The target is EthD, an ethyl tert-butyl ether degradation protein from Pseudomonadota. The site is mostly helical and mixes charged side chains with nonpolar and aromatic ones. The binder is a nanobody, numbered sequentially rather than by an antibody scheme. All structures and binding outcomes here are computed, not measured.

Target sequence: MLKQIVLLKRRPGMTMEEFKDYYENVHSKLGEKYMPLARRYFRRYVCPEPNPITRQVEELDFDVVMEIWWDSREDFESTMESIGSGEIHRLFVEDEKKIFDRHSNRVFTVEEKESVMDRSWEGC

Starting nanobody, the first working design: QVQLVESGGGLVQPGGSLRLSCAASGFTFSSATMNWYRQVPGQGLEWVTSIIYNGLALYADSVKGRFTVSRDNPKSTVSLQMNSLKPEDTGVYYCMALDLDPDIEPHWGQGTQVTVSS

Modelled complex:
């Protein structure tokens, strides 16, 4: 499983309500249609927590942790090629400009290491 | 066939107003996102405003507070009220429909000319 992560900041002057409404009802639907190989597609809206050192809730550089899960790198790369050029690419870029501060976007994939957590140690 | 037909363009003095209209047919208008773009002389297409199915409207910073987009779903029309017009608003205004249900290829109108000049 390959997990693609994108950190996204809403366009200056948008409220979170306007941003969520457009993203969930318009922009995410483009992703659903043009990324048929995606296994999972998430918009994780950030809920800031107090900084453990300053004790303050601080403004973050992003409002959304967006994730797309792919079964393979081949699925990821073929989809990026499909949406990365031509009319589809233009459609995505133009829609992104409406709601994102696009220079703040951060795109990466992760190498995931998972611990097995055993909460049953007392009742085994 | 999808058709979008813009109207209401013309010549107006700075500070004046115009109302553009876009008549739509050939797709499910009520679920589509409707957009206005403009072609400014010597520049590329510039996004002006969008209005989604539930009436939420977004505006480019350059027109916010001066322009108001609206939609009439029973009549399959979208309108753009343009107030306090400036010479930099001069251009060809295009209606564009994004319909996600059958095919999401953008559908463009032919455009209507807006000229703001003294």
């Amino acid at each position: 499983m390959l997990k693609q992560i994108v950190l996204l900041k809403r366009r200056p002057g948008m409220t979170m309500e306007e941003f969520k409404d457009y993203y969930e009802n318009v922009h995410s639907k483009l992703g659903e249609k043009y990324m048929p190989l995606a296994r999972r597609y998430f918009r994780r809206y950030v809920c800031p927590e107090p900084n453990p050192i300053t004790r303050q809730v601080e403004e973050l550089d992003f409002d959304v942790v967006m994730e797309i899960w792919w079964d393979s790198r081949e699925d990821f790369e073929s989809t990026m090629e499909s949406i990365g050029s031509g009319e589809i690419h233009r459609l995505f870029v133009e829609d992104e400009k409406k709601i994102f501060d696009r220079h703040s976007n951060r795109v990466f994939t992760v190498e995931e290491k998972e611990s097995v957590m055993d909460r049953s140690w007392e009742g085994c | 066939q999808v058709q979008l037909v813009e109207s209401g363009g013309g010549l107006v003095q700075p500070g004046g107003s115009l109302r553009l209209s876009c008549a739509a047919s050939g797709f499910t208008f009520s679920s589509a996102t409707m957009n206005w773009y403009r072609q400014v002389p010597g520049q590329g297409l510039e996004w002006v405003t969008s209005i989604i199915y539930n009436g939420l409207a977004l505006y480019a910073d350059s027109v916010k507070g001066r322009f108001t987009v609206s939609r009439d779903n029973p009549k399959s029309t979208v309108s753009l009220q343009m107030n306090s017009l400036k010479p930099e608003d001069t251009g060809v205004y295009y209606c564009m429909a994004l319909d996600l249900d059958p095919d999401i290829e953008p559908h463009w109108g032919q455009g209507t000319q807006v000229t703001v000049s003294s």

## Trial 1: position 56

Would L56R outcompete the working design for the target?

Result: No, it is predicted to lose. In CDR2, Leu56 rests against the target's Glu18 and Asp21. Arginine keeps both contacts, reaches Glu17 and forms a salt bridge with Asp21, while the binder's Trp47 loses the target's Arg11. Matching this acidic patch's charge seems insufficient to replace leucine's fit.

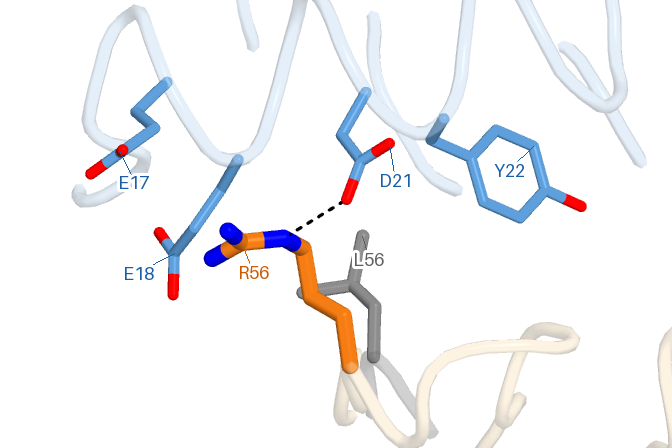
L56R near the target's Glu17, Glu18, Asp21 and Tyr22, with the old side chain gray, the new one orange and target residues blue. In every panel, a dashed line is a polar contact in that particular model; some don't hold up in repeat predictions, and the text doesn't count them.

## Trial 2: position 52

Does I52T raise, lower or preserve binding?

Result: It lowers predicted binding. Ile52 in CDR2 spans the target's Tyr22 and Val26. Smaller, more polar threonine reaches only Tyr22, probably leaving the nonpolar valine less well covered.

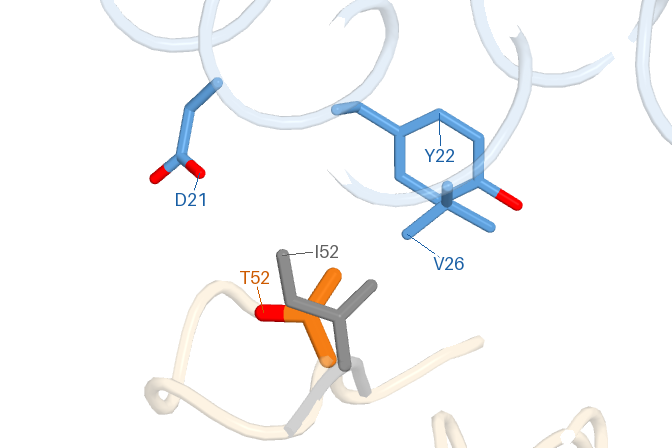
I52T with the target's Asp21, Tyr22 and Val26.

## Trial 3: position 58

Is L58V an upgrade or a downgrade for binding?

Result: A large predicted downgrade. Leu58 in CDR2 lies against the target's Met14 and Tyr22. With valine, no reliable bound arrangement emerges. It is also nonpolar, but may be too short to fill the space.

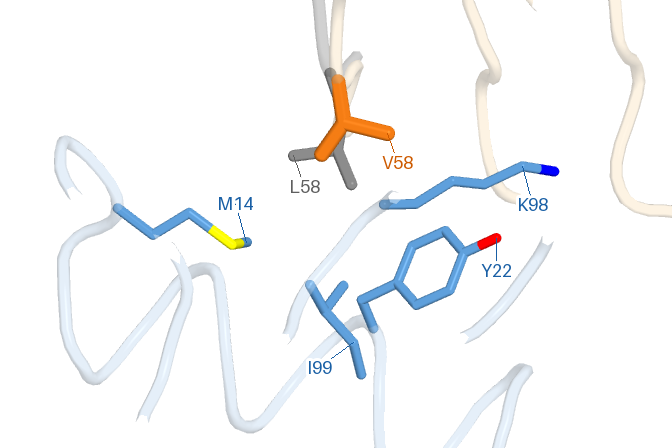
L58V with the target's Met14, Tyr22, Lys98 and Ile99.

## Trial 4: positions 53 and 56

Would Y53I/L56I hurt the binder's hold on the target?

Result: Yes, it is predicted to hurt. In CDR2, position 53 loses the target's Asn25, position 56 loses Glu18, and Asn54 gives up its hydrogen bond to Asp21. The binder's Thr33 settles against the target's Val26, apparently too little compensation. This trial alone cannot separate the two edits.

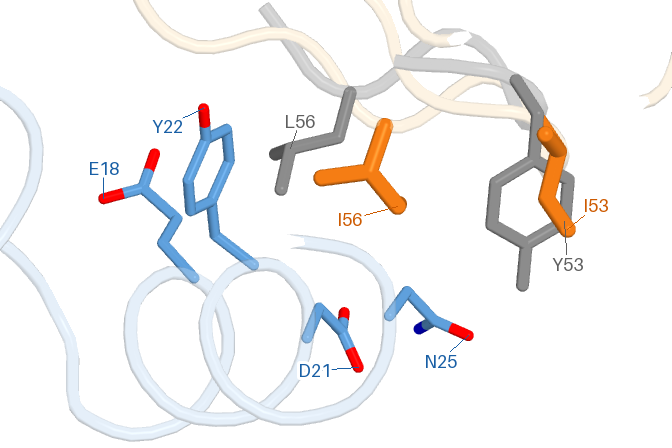
Y53I/L56I with the target's Glu18, Asp21, Tyr22 and Asn25.

## Trial 5: position 56

Is L56I alone bad news for binding?

Result: Yes, predicted binding suffers badly. Isoleucine, which branches nearer the backbone than leucine, keeps the target's Asp21 but loses Glu18, suggesting that shape matters here. The contacts do not explain why adding Y53I gives a milder loss.

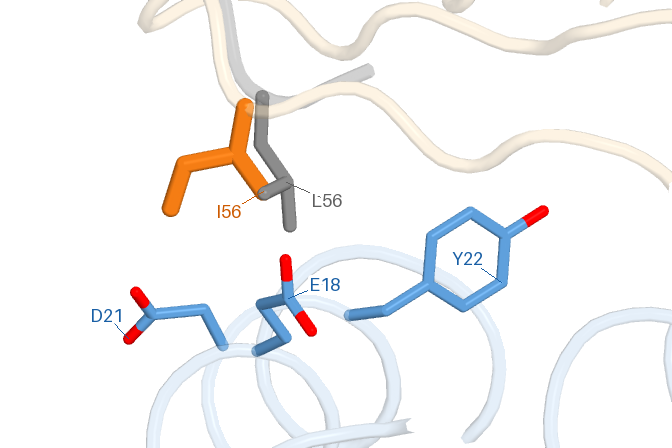
L56I with the target's Glu18, Asp21 and Tyr22.

## Trial 6: position 35

Would N35G bind more tightly than the working design?

Result: No, it is expected to lose by a wide margin. Asn35 in CDR1 hydrogen-bonds to the target's Lys98. Glycine has no side chain to accept that bond and may also loosen the nanobody's fold. The variant's placement is uncertain.

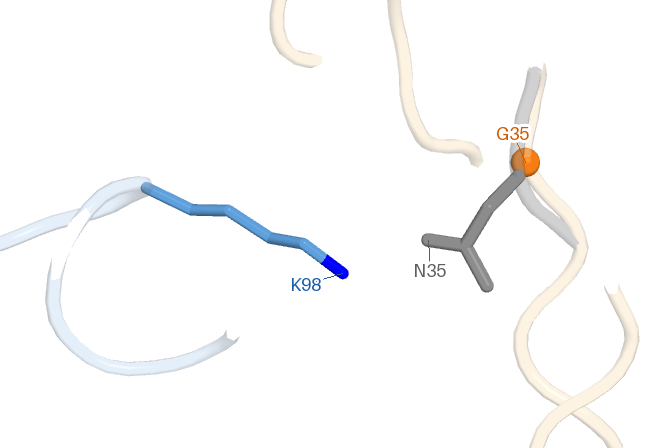
N35G laid onto the working design's pose, with the target's Lys98.

## Trial 7: positions 58 and 101

Does L58K/D101R strengthen, weaken or preserve binding?

Result: It greatly weakens predicted binding, leaving no trustworthy pose. Lysine puts a charge where leucine met the target's Met14 and Tyr22. In CDR3, Asp101 only grazes the target's Lys33, which arginine could repel. Either edit might be responsible.

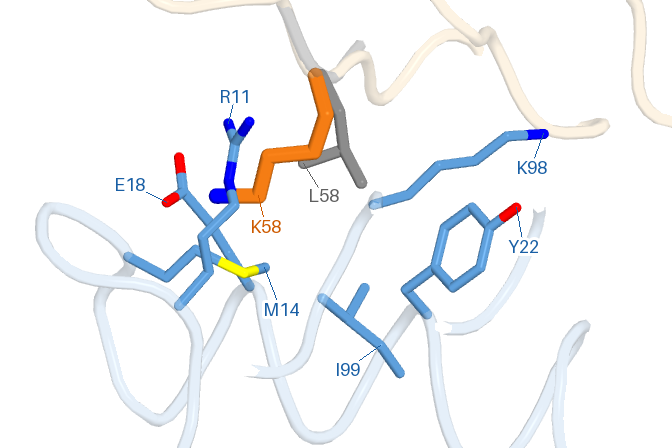
L58K laid onto the working design's pose, with target residues including Met14, Tyr22 and Lys98.

## Trial 8: position 58

For binding, is L58H a step up or down?

Result: A long step down in the prediction, with no dependable pose. Histidine's flat, polar ring is probably a poor substitute for leucine against the target's Met14 and Tyr22.

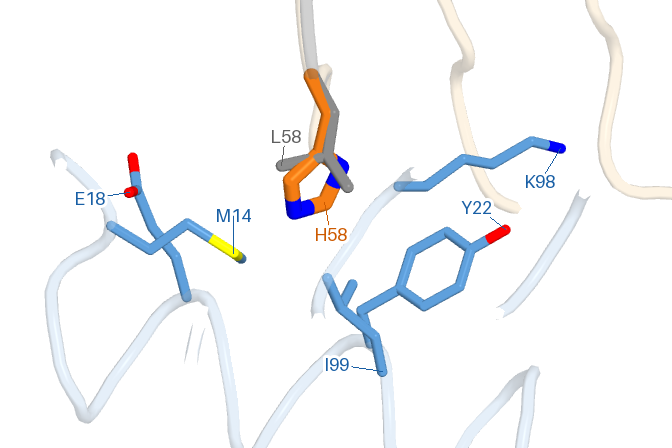
L58H laid onto the working design's pose, with target residues including Met14, Tyr22 and Ile99.

## Trial 9: position 33

Would T33W harm binding?

Result: Yes, it is predicted to do serious harm. Thr33 in CDR1 brushes the target's Tyr22 and Val26. The tryptophan variant cannot be placed with confidence, perhaps because the gap is too narrow for its double ring.

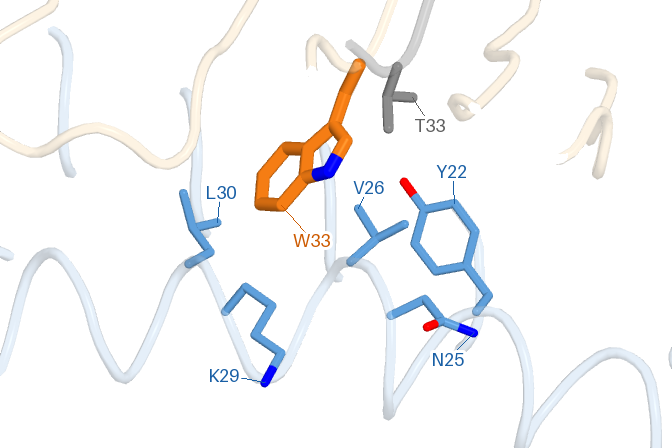
T33W with the target's Tyr22, Asn25, Val26, Lys29 and Leu30.

## Trial 10: position 100

Does L100Y spell trouble for binding?

Result: Yes, predicted binding falls sharply. Leu100 in CDR3 touches the target's Lys29 and Leu30, whereas tyrosine keeps only Lys29. Contacts appear elsewhere, including a hydrogen bond from the binder's Tyr37 to the target's Lys98, but they seem not to offset the ring's poorer fit.

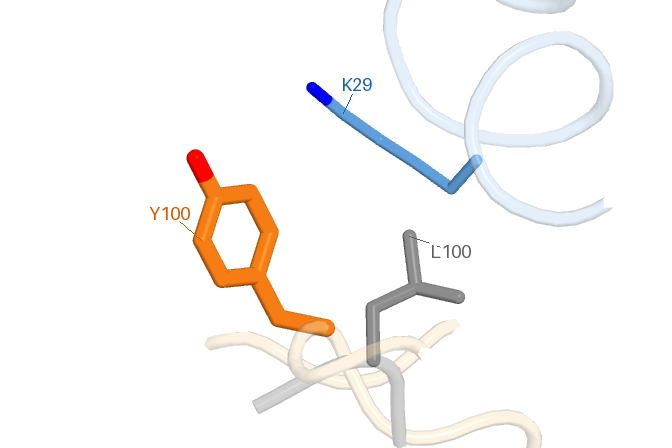
L100Y with the target's Lys29, the old binder laid onto the new pose.

## Trial 11: position 58

Would L58E beat the working design for the target?

Result: No, it is expected to fall far behind, with no reliable pose. Glutamate brings a charge to the largely nonpolar surface of the target's Met14 and Tyr22. Together, the variants here suggest a need for both leucine's reach and its hydrophobicity.

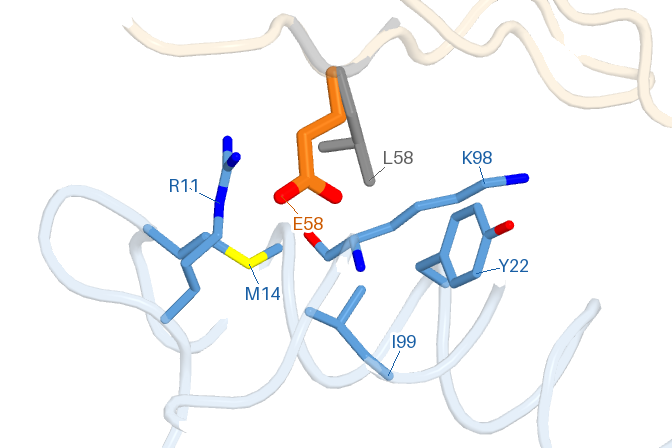
L58E laid onto the working design's pose, with target residues including Arg11, Met14 and Tyr22.

## Trial 12: positions 31 and 101

Does S31N/D101G raise, lower or preserve binding?

Result: It raises predicted binding, and the variant becomes the working design. Position 31 in CDR1 makes no lasting target contact before or after, and position 101 loses its slight touch on Lys33. Further along CDR3, however, Asp103 gains a salt bridge with the target's Lys33, and Ile104 meets Lys29 and Leu30. Glycine may let the loop settle differently, but neither edit is tested alone.

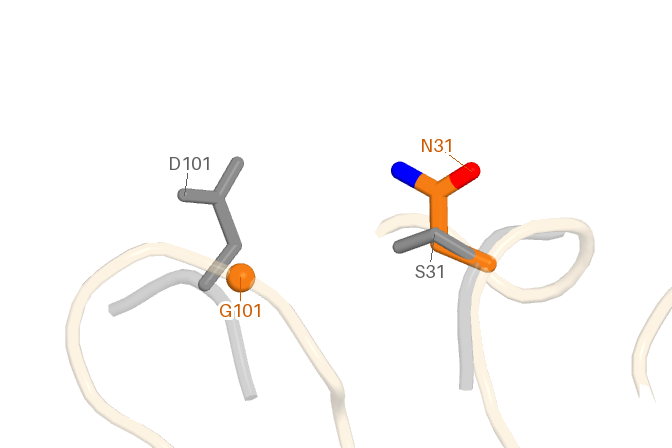
S31N/D101G, with no target residue close enough to draw.

## Trial 13: position 56

Is L56Y an upgrade or a downgrade?

Result: A large downgrade in predicted binding. Tyrosine hydrogen-bonds to the target's Glu18 but gives up leucine's contact with Asp21, and the binder's Leu100 loses the target's Val26. As with arginine, a new polar bond apparently cannot make up for a changed shape.

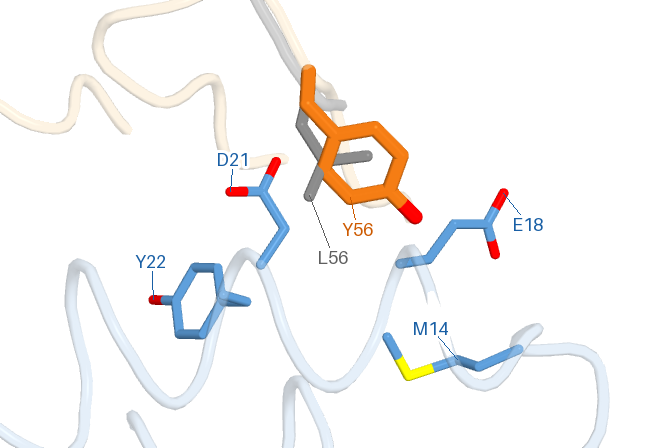
L56Y with the target's Met14, Glu18, Asp21 and Tyr22.

## Trial 14: position 30

Would S30T hurt the binder's grip?

Result: No, it is predicted to help, and it joins the working design. Neither serine nor threonine steadily touches the target from this CDR1 position. Elsewhere, Leu56 gains the target's Tyr22 while Ile104 loses Lys29. The effect may be indirect, and the contacts do not clearly explain it.

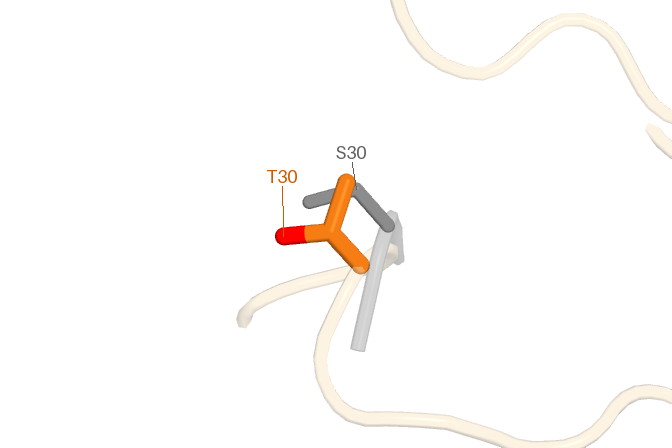
S30T, with no target residue close enough to draw.

## Trial 15: position 103

Is D103E bad news for binding?

Result: No, the prediction is about neutral, and the working design keeps Asp103. Both acids form a salt bridge from CDR3 to the target's Lys33, whose flexible side chain probably accommodates either length.

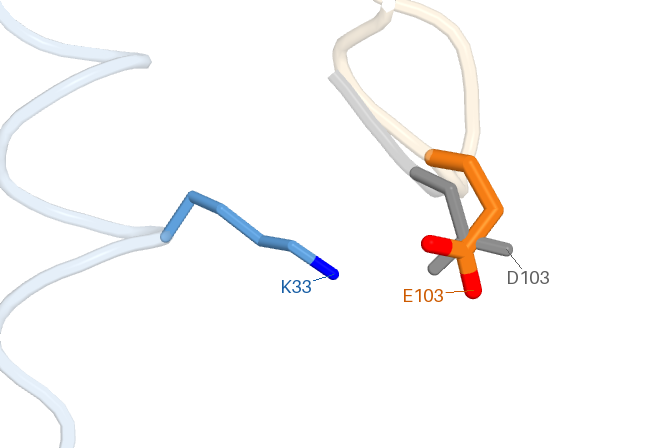
D103E with the target's Lys33.

## Trial 16: position 106

Would P106E outcompete the working design?

Result: Yes, it is predicted to win, and the edit is kept. Pro106 in CDR3 has no lasting target contact. Glutamate forms a salt bridge with the target's Arg90 and lies against Leu91, while the binder's Leu100 picks up Lys29. These gains seem to outweigh the nearby negative charge of the target's Glu87 and the loss of Ile104's backbone hydrogen bond to the target's Tyr34.

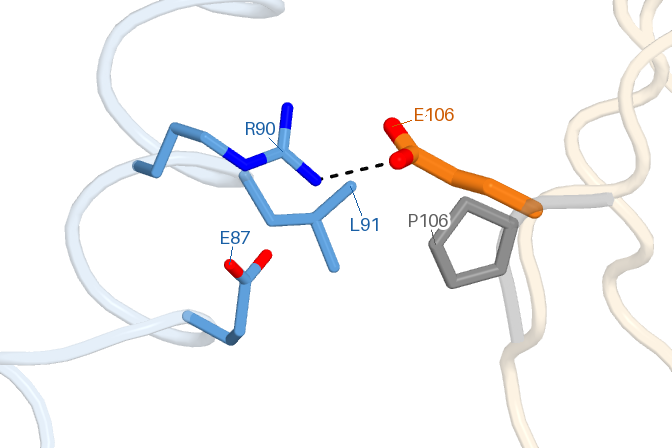
P106E with the target's Glu87, Arg90 and Leu91.

## What the target wants

The best design carries S30T/S31N/D101G/P106E and is predicted to bind far better than the starting nanobody, with a confidently modelled interface.

Final sequence: QVQLVESGGGLVQPGGSLRLSCAASGFTFTNATMNWYRQVPGQGLEWVTSIIYNGLALYADSVKGRFTVSRDNPKSTVSLQMNSLKPEDTGVYYCMALDLGPDIEEHWGQGTQVTVSS

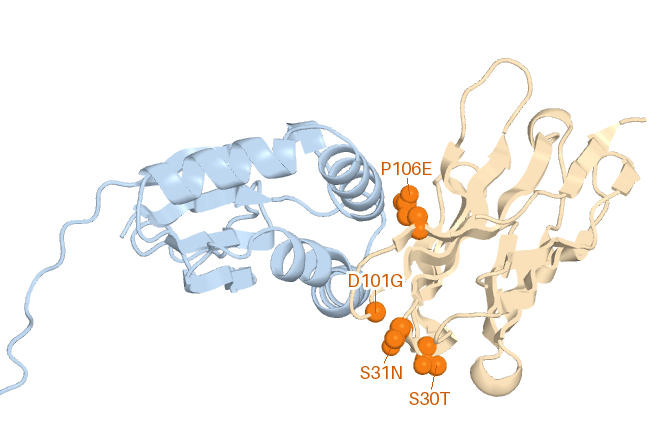
The final complex, with the target pale blue, the binder pale orange and side chains that differ from the start as orange spheres.

The predictions favor a core of aliphatic binder side chains: Ile52 against the target's Tyr22 and Val26, Leu56 against Glu18, Asp21 and Tyr22, and Leu58 against Met14 and Tyr22. In CDR3, Leu100 and Ile104 cover the target's helix from Val26 to Lys33.

Around that core, they favor polar partners for the target's basic residues: Asn35 for Lys98, either acid at position 103 for Lys33, and glutamate at position 106 for Arg90. Away from direct contact, they favor Thr30 and the Asn31/Gly101 pair.

The modelled results argue against shrinking positions 35, 52 or 58, putting polar or charged groups at 58, and placing large rings at 33, 56 or 100. At position 56, even an added salt bridge or hydrogen bond is predicted to serve less well than leucine.